Fitting an antibody to PrtN

An arginine projects from a helix of the pyocin activator protein PrtN of Gammaproteobacteria, offering both a positive charge and a long nonpolar stem. Our binder, an antibody Fv, is modelled against that helix and the surface around it. Every structure and outcome here is a computed prediction, with no experiment behind it.

Target: MMTVPFANSSIASLISVKFNHAPLISVVDIAVEYLGLTPSTAKRKARNNELPFPVFRLSDSQKAPWLVTFEHFVEYVERVASMSHNDWICMQC

Starting Fv: VH: EVTLKESGPALVKPTQTLTLTCTFSGFSLATEKVIAGWIRQPPGKALEWLANIWYDDNKFYNPSLKNRLTISKDTSKNQVVLTMTNMDPVDTATYYCARENLQSFDVWGQGTMVTVSS VL: DIQMTQSPSSLSASVGDRVTITCLASEDIMAFLAWYQQKPGKAPKLLIYAASRLQSGVPSRFSGSGSGTDYTLTISSLQPEDFATYYCQQGVFFPFTFGGGTKVEIK

Binder residues are marked VH or VL and numbered sequentially along each chain; unmarked residues are the target's. Each round modifies the incumbent, the best design so far, and only a superior variant replaces it.

Problem. VH L102 rests against the target's arginine, R79. What does the swap VH L102D do?

Solution. It is predicted to be harmless but no better, so the incumbent stays. The aspartate lies against M83 and forms no salt bridge with R79.

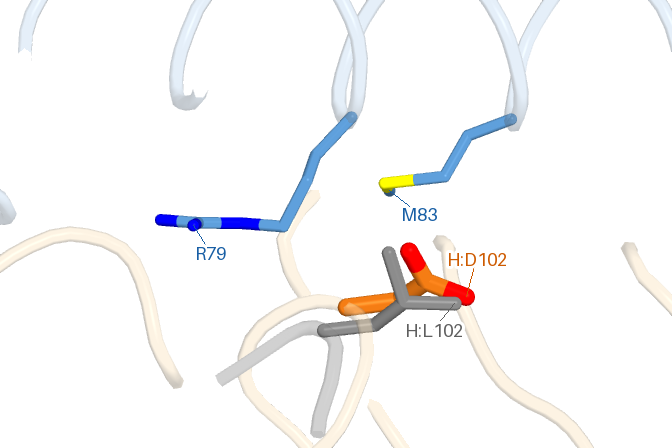
VH L102D near R79 and M83, with the old side chain gray, the new one orange and target residues blue. Throughout, dashed lines are the polar contacts of just the one model drawn; the text follows the consensus of the predictions, so the two can differ.

Problem. VH K33 pairs with E71 and E75, and VH F60 covers N49, F53 and P54. VL R53 engages S82, M83, N86 and D87, while VL F94 meets E50 and L51. What follows from VH K33D + VH F60L + VL R53L + VL F94R?

Solution. The variant is inferior by the score and cannot be placed reliably. An acid facing two glutamates may be repelled, though any of the swaps could contribute.

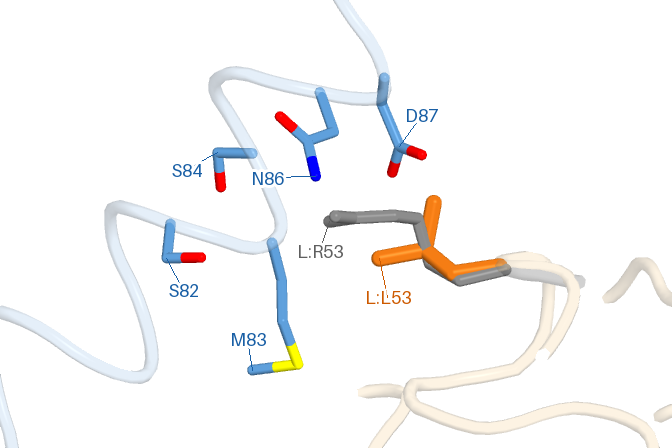
VL R53L, overlaid on the earlier pose, near S82, M83, N86 and D87.

Problem. VH N58 sits against P54. How does VH N58L fare beside this nonpolar ring?

Solution. The swap is predicted to be harmful, leaving the binding mode uncertain. Asparagine's smaller size or polar amide may matter here.

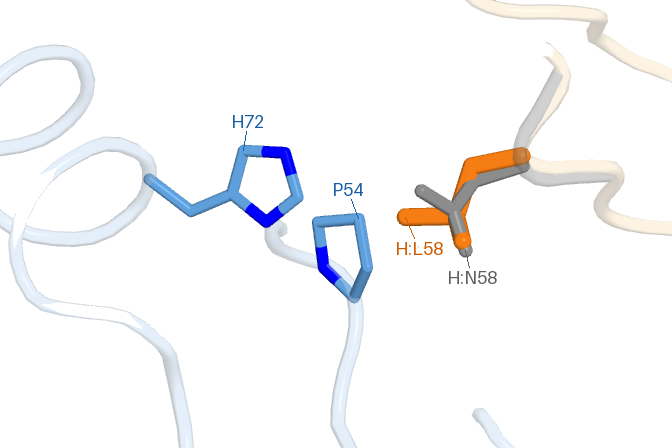
VH N58L, overlaid on the earlier pose, near P54 and H72.

Problem. VH K33 pairs with its glutamates, VH W54 covers F53, P54 and H72, and VH D56 hydrogen-bonds to H72. What about VH K33H + VH W54F + VH D56T?

Solution. By the score it is inferior, and no dependable complex emerges. A smaller ring and the loss of two charges plausibly loosen this patch.

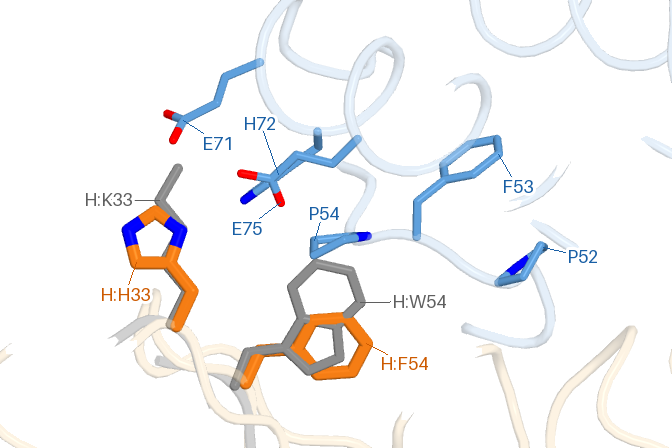
VH W54F + VH K33H, overlaid on the earlier pose, near F53, P54, H72 and E75.

Problem. VL M30, in the first light-chain loop, leans on L35. What happens with VL M30R?

Solution. This swap is predicted to be helpful and joins the incumbent. Arginine still leans on L35 and adds a hydrogen bond to its backbone, which probably outweighs VL R53 loosening its hold on M83.

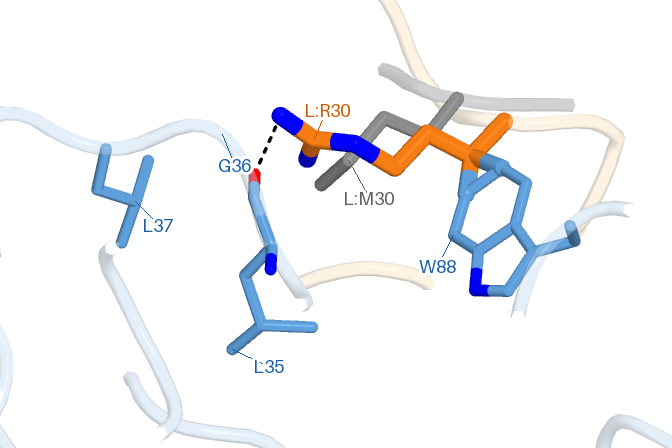
VL M30R near L35, G36 and L37.

Problem. VH N101 has no steady partner, VH Q103 grazes P52, Y76 and R79, and VL V92 grazes P52. VL F94 lies along E50 to P52, bonding backbone to backbone with E50. How does VH N101L + VH Q103F + VL V92P + VL F94Y compare?

Solution. It is inferior by the score. VH F103 settles on P52 and Y76, and VL Y94 keeps the backbone bond, but VL F93 loses E50 and L51, and VH F60 loses F53. The proline may distort its loop.

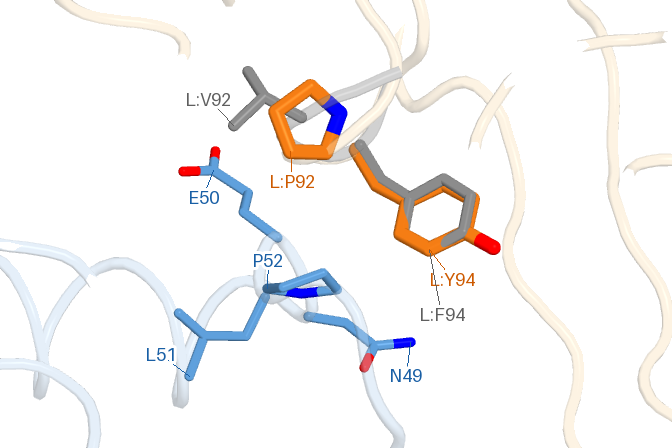
VL F94Y + VL V92P near E50, L51 and P52.

Problem. VH L102 now contacts both R79 and M83. What does VH L102D do in this setting?

Solution. This time it is predicted to be harmful. The binder shifts and the aspartate only brushes R79 and V80, although VH E100 gains a salt bridge to R79. Perhaps leucine has more packing to lose than in the first round.

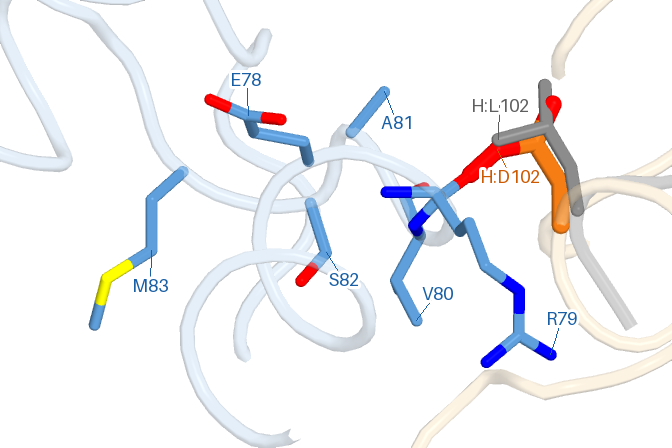
VH L102D near R79, V80 and M83.

Problem. VH L102 touches R79 and M83, VL R30 holds L35, and VL R53 just reaches M83. What comes of VH L102R + VL R30L + VL R53Q?

Solution. Superior by the score, it becomes the incumbent. In a shifted pose, VH R102 lies along R79 and hydrogen-bonds to S82, VL L30 rests on L35, and VL Q53 has no lasting contact. VH K33 and VH I35 also reach R79. These gains may offset contacts lost elsewhere, but no single swap can be credited.

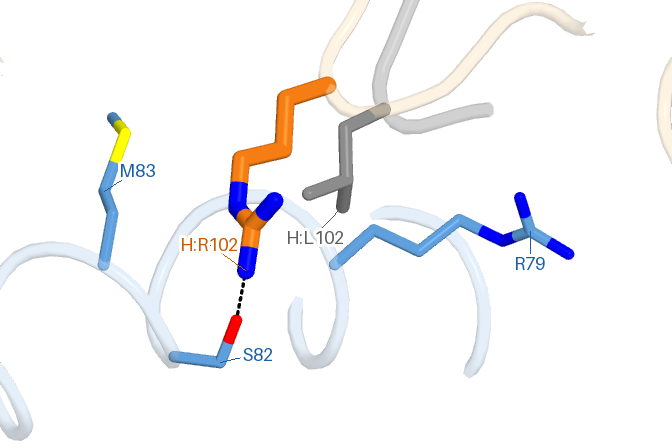
VH L102R near R79, S82 and M83.

Problem. VH K33 engages E75 and R79, VH I35 touches R79, VH W54 covers F53, P54 and H72, and VH N58 meets P54. Where does VH K33R + VH I35D + VH W54L + VH N58Y land?

Solution. It is far inferior by the score, with no trustworthy placement. Shrinking one neighbor of P54 while enlarging another may spoil the fit.

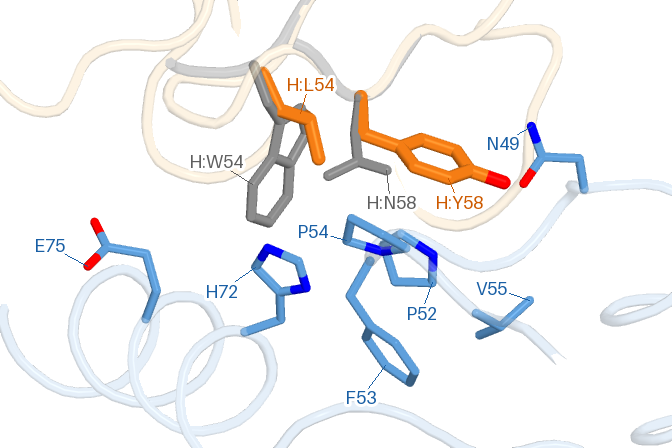
VH W54L + VH N58Y, overlaid on the earlier pose, near F53, P54 and H72.

Problem. VH I35 meets R79, VH R102 meets R79 and S82, VL V92 skims P52, and VL F93 nestles among L37, K45 and L51. What of VH I35P + VH R102K + VL V92W + VL F93Q?

Solution. The set is predicted to be very harmful, and the docking becomes uncertain. One suspect is polar glutamine replacing a well-packed ring.

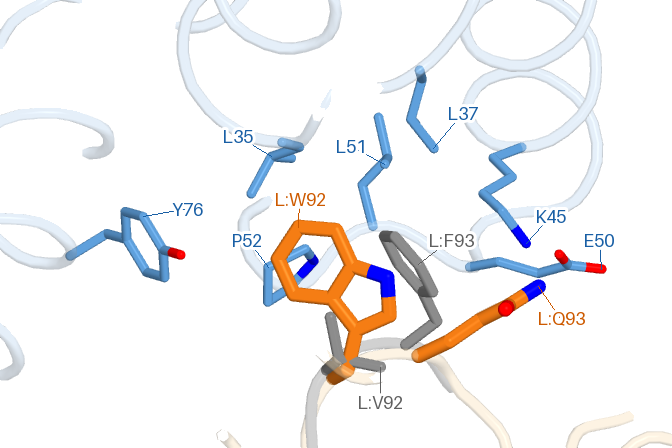
VL F93Q + VL V92W, overlaid on the earlier pose, near L37, K45, L51 and P52.

Problem. VH R102 contacts R79 and S82, VH Q103 touches P52, VL L30 touches L35, and VL F94 spans E50 to P52. How does VH R102L + VH Q103F + VL L30R + VL F94Y do?

Solution. The combination is predicted to be helpful and is carried forward. VH F103 fits against Y76, R79, V80 and M83, with VH L102 beside it on R79 and S82. VL Y94 keeps the E50 backbone bond, while VL R30 only brushes Y34 and L35. VH Y55 bonds to E75 and VH E100 pairs with R79 as VH K33 releases both.

Burying a ring against the helix is a plausible gain. Yet both aromatic swaps also appear in the inferior sixth round, so their context seems to matter.

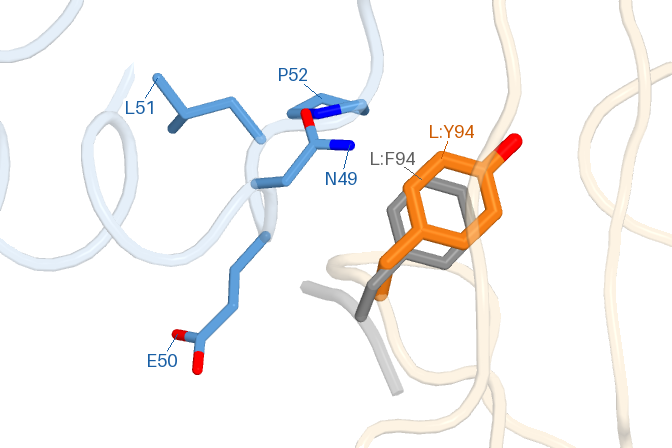
VL F94Y near E50, L51 and P52.

Problem. VL V92 scarcely reaches P52. Does the extra carbon of VL V92I matter?

Solution. The swap is predicted to be harmless, with no gain, and is not kept. Isoleucine makes the same marginal contact.

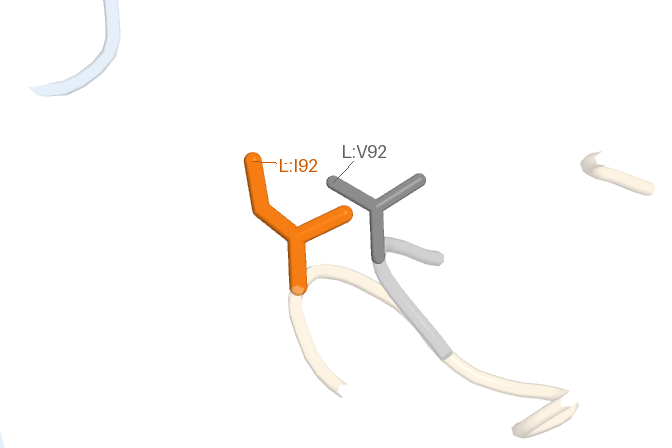
VL V92I, with no target residue close enough to draw.

Problem. VH W54 covers F53 and P54, VL F32 covers V80 and M83, and VL Y94 meets E50 and P52. What results from VH W54P + VL F32Y + VL Y94R?

Solution. By the score the result is far inferior, and its geometry is unresolved. Removing two rings from the target's loop probably costs much packing.

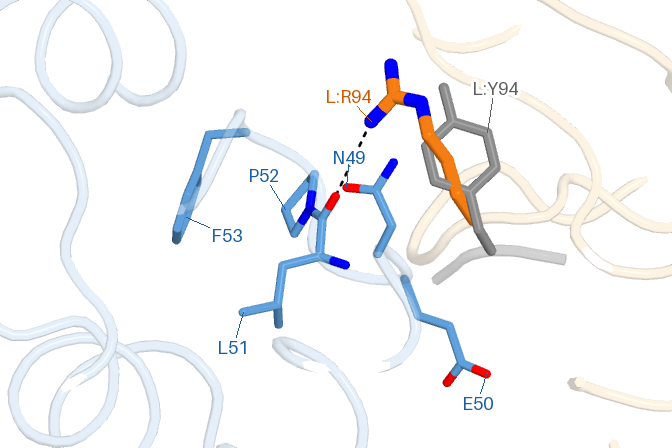
VL Y94R near E50, P52 and F53.

Problem. VH Y55 hydrogen-bonds to E75, VH L102 touches R79 and S82, VL R30 skims Y34 and L35, and VL Y94 meets E50 and P52. And VH Y55F + VH L102I + VL R30N + VL Y94D?

Solution. These swaps are predicted to be very harmful, yielding no credible pose. Possible causes are the missing hydroxyl at E75 and a new acid beside E50.

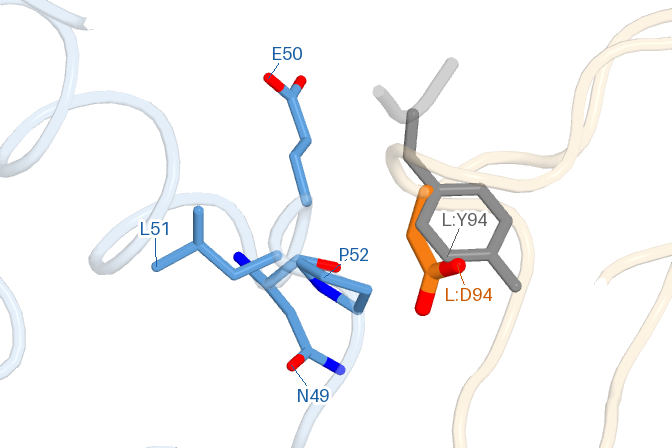
VL Y94D near E50, L51 and P52.

Problem. VH D56 hydrogen-bonds to H72, while VL A31 and VL V92 graze M83 and P52 respectively. What does VH D56P + VL A31V + VL V92I bring?

Solution. The variant is inferior by the score. All three new residues make only glancing contact, and the H72 bond disappears. Since VL V92I alone is neutral, suspicion falls on the other two, especially the proline.

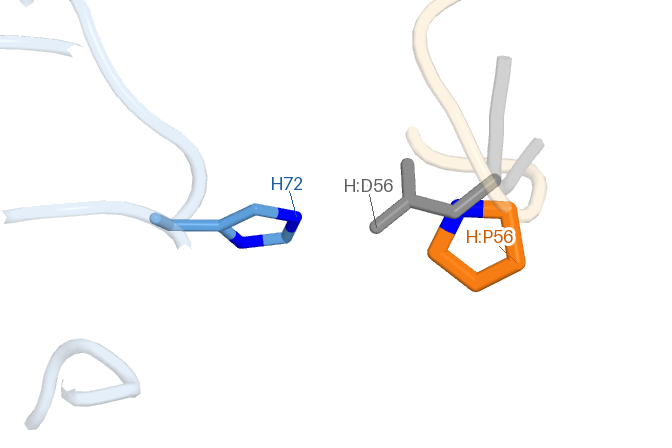
VH D56P near H72.

Problem. VH Y55 bonds to E75 and VH D56 to H72. VL R30 skims Y34 and L35, and VL F93 sits among L37, K45, L51 and P52. How about VH Y55W + VH D56Y + VL R30K + VL F93R?

Solution. Far inferior by the score, this design finds no convincing placement. It plausibly forfeits both hydrogen bonds and pushes a positive charge toward K45.

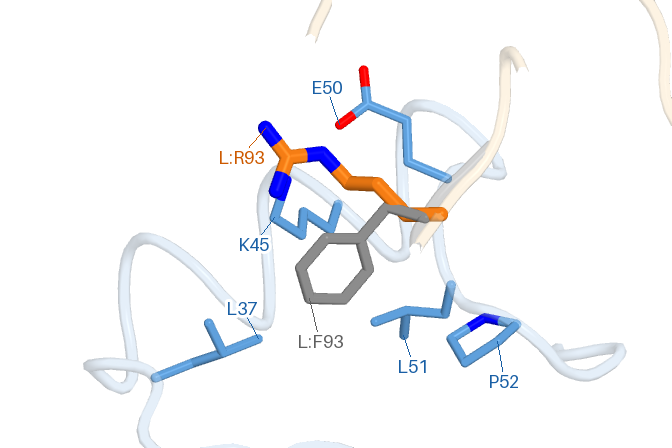
VL F93R, overlaid on the earlier pose, near L37, K45, L51 and P52.

Problem. VH W54 lies on F53 and P54, VH L102 on R79 and S82, and VL F32 on V80 and M83. What is the effect of VH W54L + VH L102Y + VL F32L?

Solution. It is predicted to be very harmful. VH Y102 contacts S82 and M83 and hydrogen-bonds to N86, but VH L54 leaves F53 and P54, and VL L32 loses V80. The leucines seem too small to replace these rings.

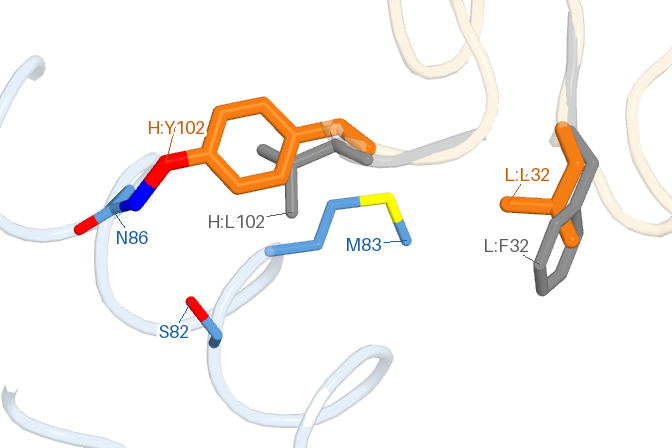
VH L102Y + VL F32L near S82, M83 and N86, with the old binder overlaid on the new pose.

Problem. VL A31 and VL Q53 graze M83, VL V92 grazes P52, and VL F32 covers V80 and M83. How does VL A31Y + VL F32L + VL Q53S + VL V92I fare?

Solution. It is inferior by the score. VL L32 again keeps only M83, and the other new residues hardly reach the target, so the lost V80 contact is a likely cost.

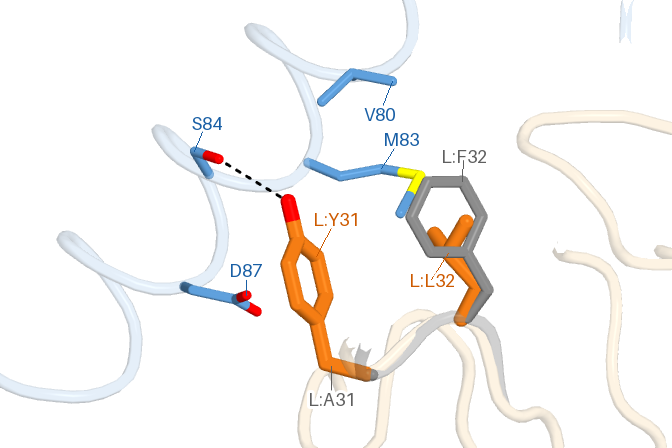
VL F32L + VL A31Y near V80, M83 and D87, with the old binder overlaid on the new pose.

The best design is the incumbent from the eleventh round. Far superior to the start by the score, and with a confidently modelled interface, it differs by VH Q103F + VL M30R + VL R53Q + VL F94Y.

Final Fv: VH: EVTLKESGPALVKPTQTLTLTCTFSGFSLATEKVIAGWIRQPPGKALEWLANIWYDDNKFYNPSLKNRLTISKDTSKNQVVLTMTNMDPVDTATYYCARENLFSFDVWGQGTMVTVSS VL: DIQMTQSPSSLSASVGDRVTITCLASEDIRAFLAWYQQKPGKAPKLLIYAASQLQSGVPSRFSGSGSGTDYTLTISSLQPEDFATYYCQQGVFYPFTFGGGTKVEIK

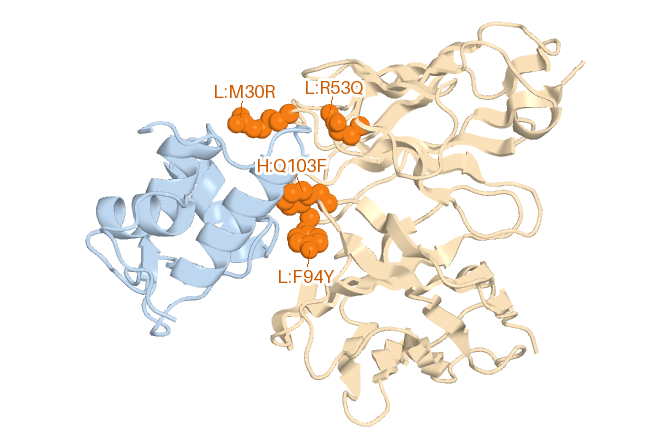
The final complex, with the target pale blue, the binder pale orange and side chains that differ from the start as orange spheres.

What, then, does PrtN want? The predictions favor aromatic rings on two surfaces. Along the loop from N49 to P54 these are VH W54, VH F60, VL F93 and VL Y94, whose backbone also bonds to E50. On the helix from Y76 to M83 they are VH F103 and VL F32, with leucine or arginine at VH 102. Polar partners complete the fit: VH Y55 for E75, VH D56 for H72 and VH E100 for R79. Near L35, arginine is favored over methionine at VL 30.

The predictions disfavor a bulkier residue at VH 58, and aspartate at VH 102 is neutral at best. They also argue against prolines in the binding loops and against trading the interface rings for smaller or charged side chains, though that evidence comes from combined swaps.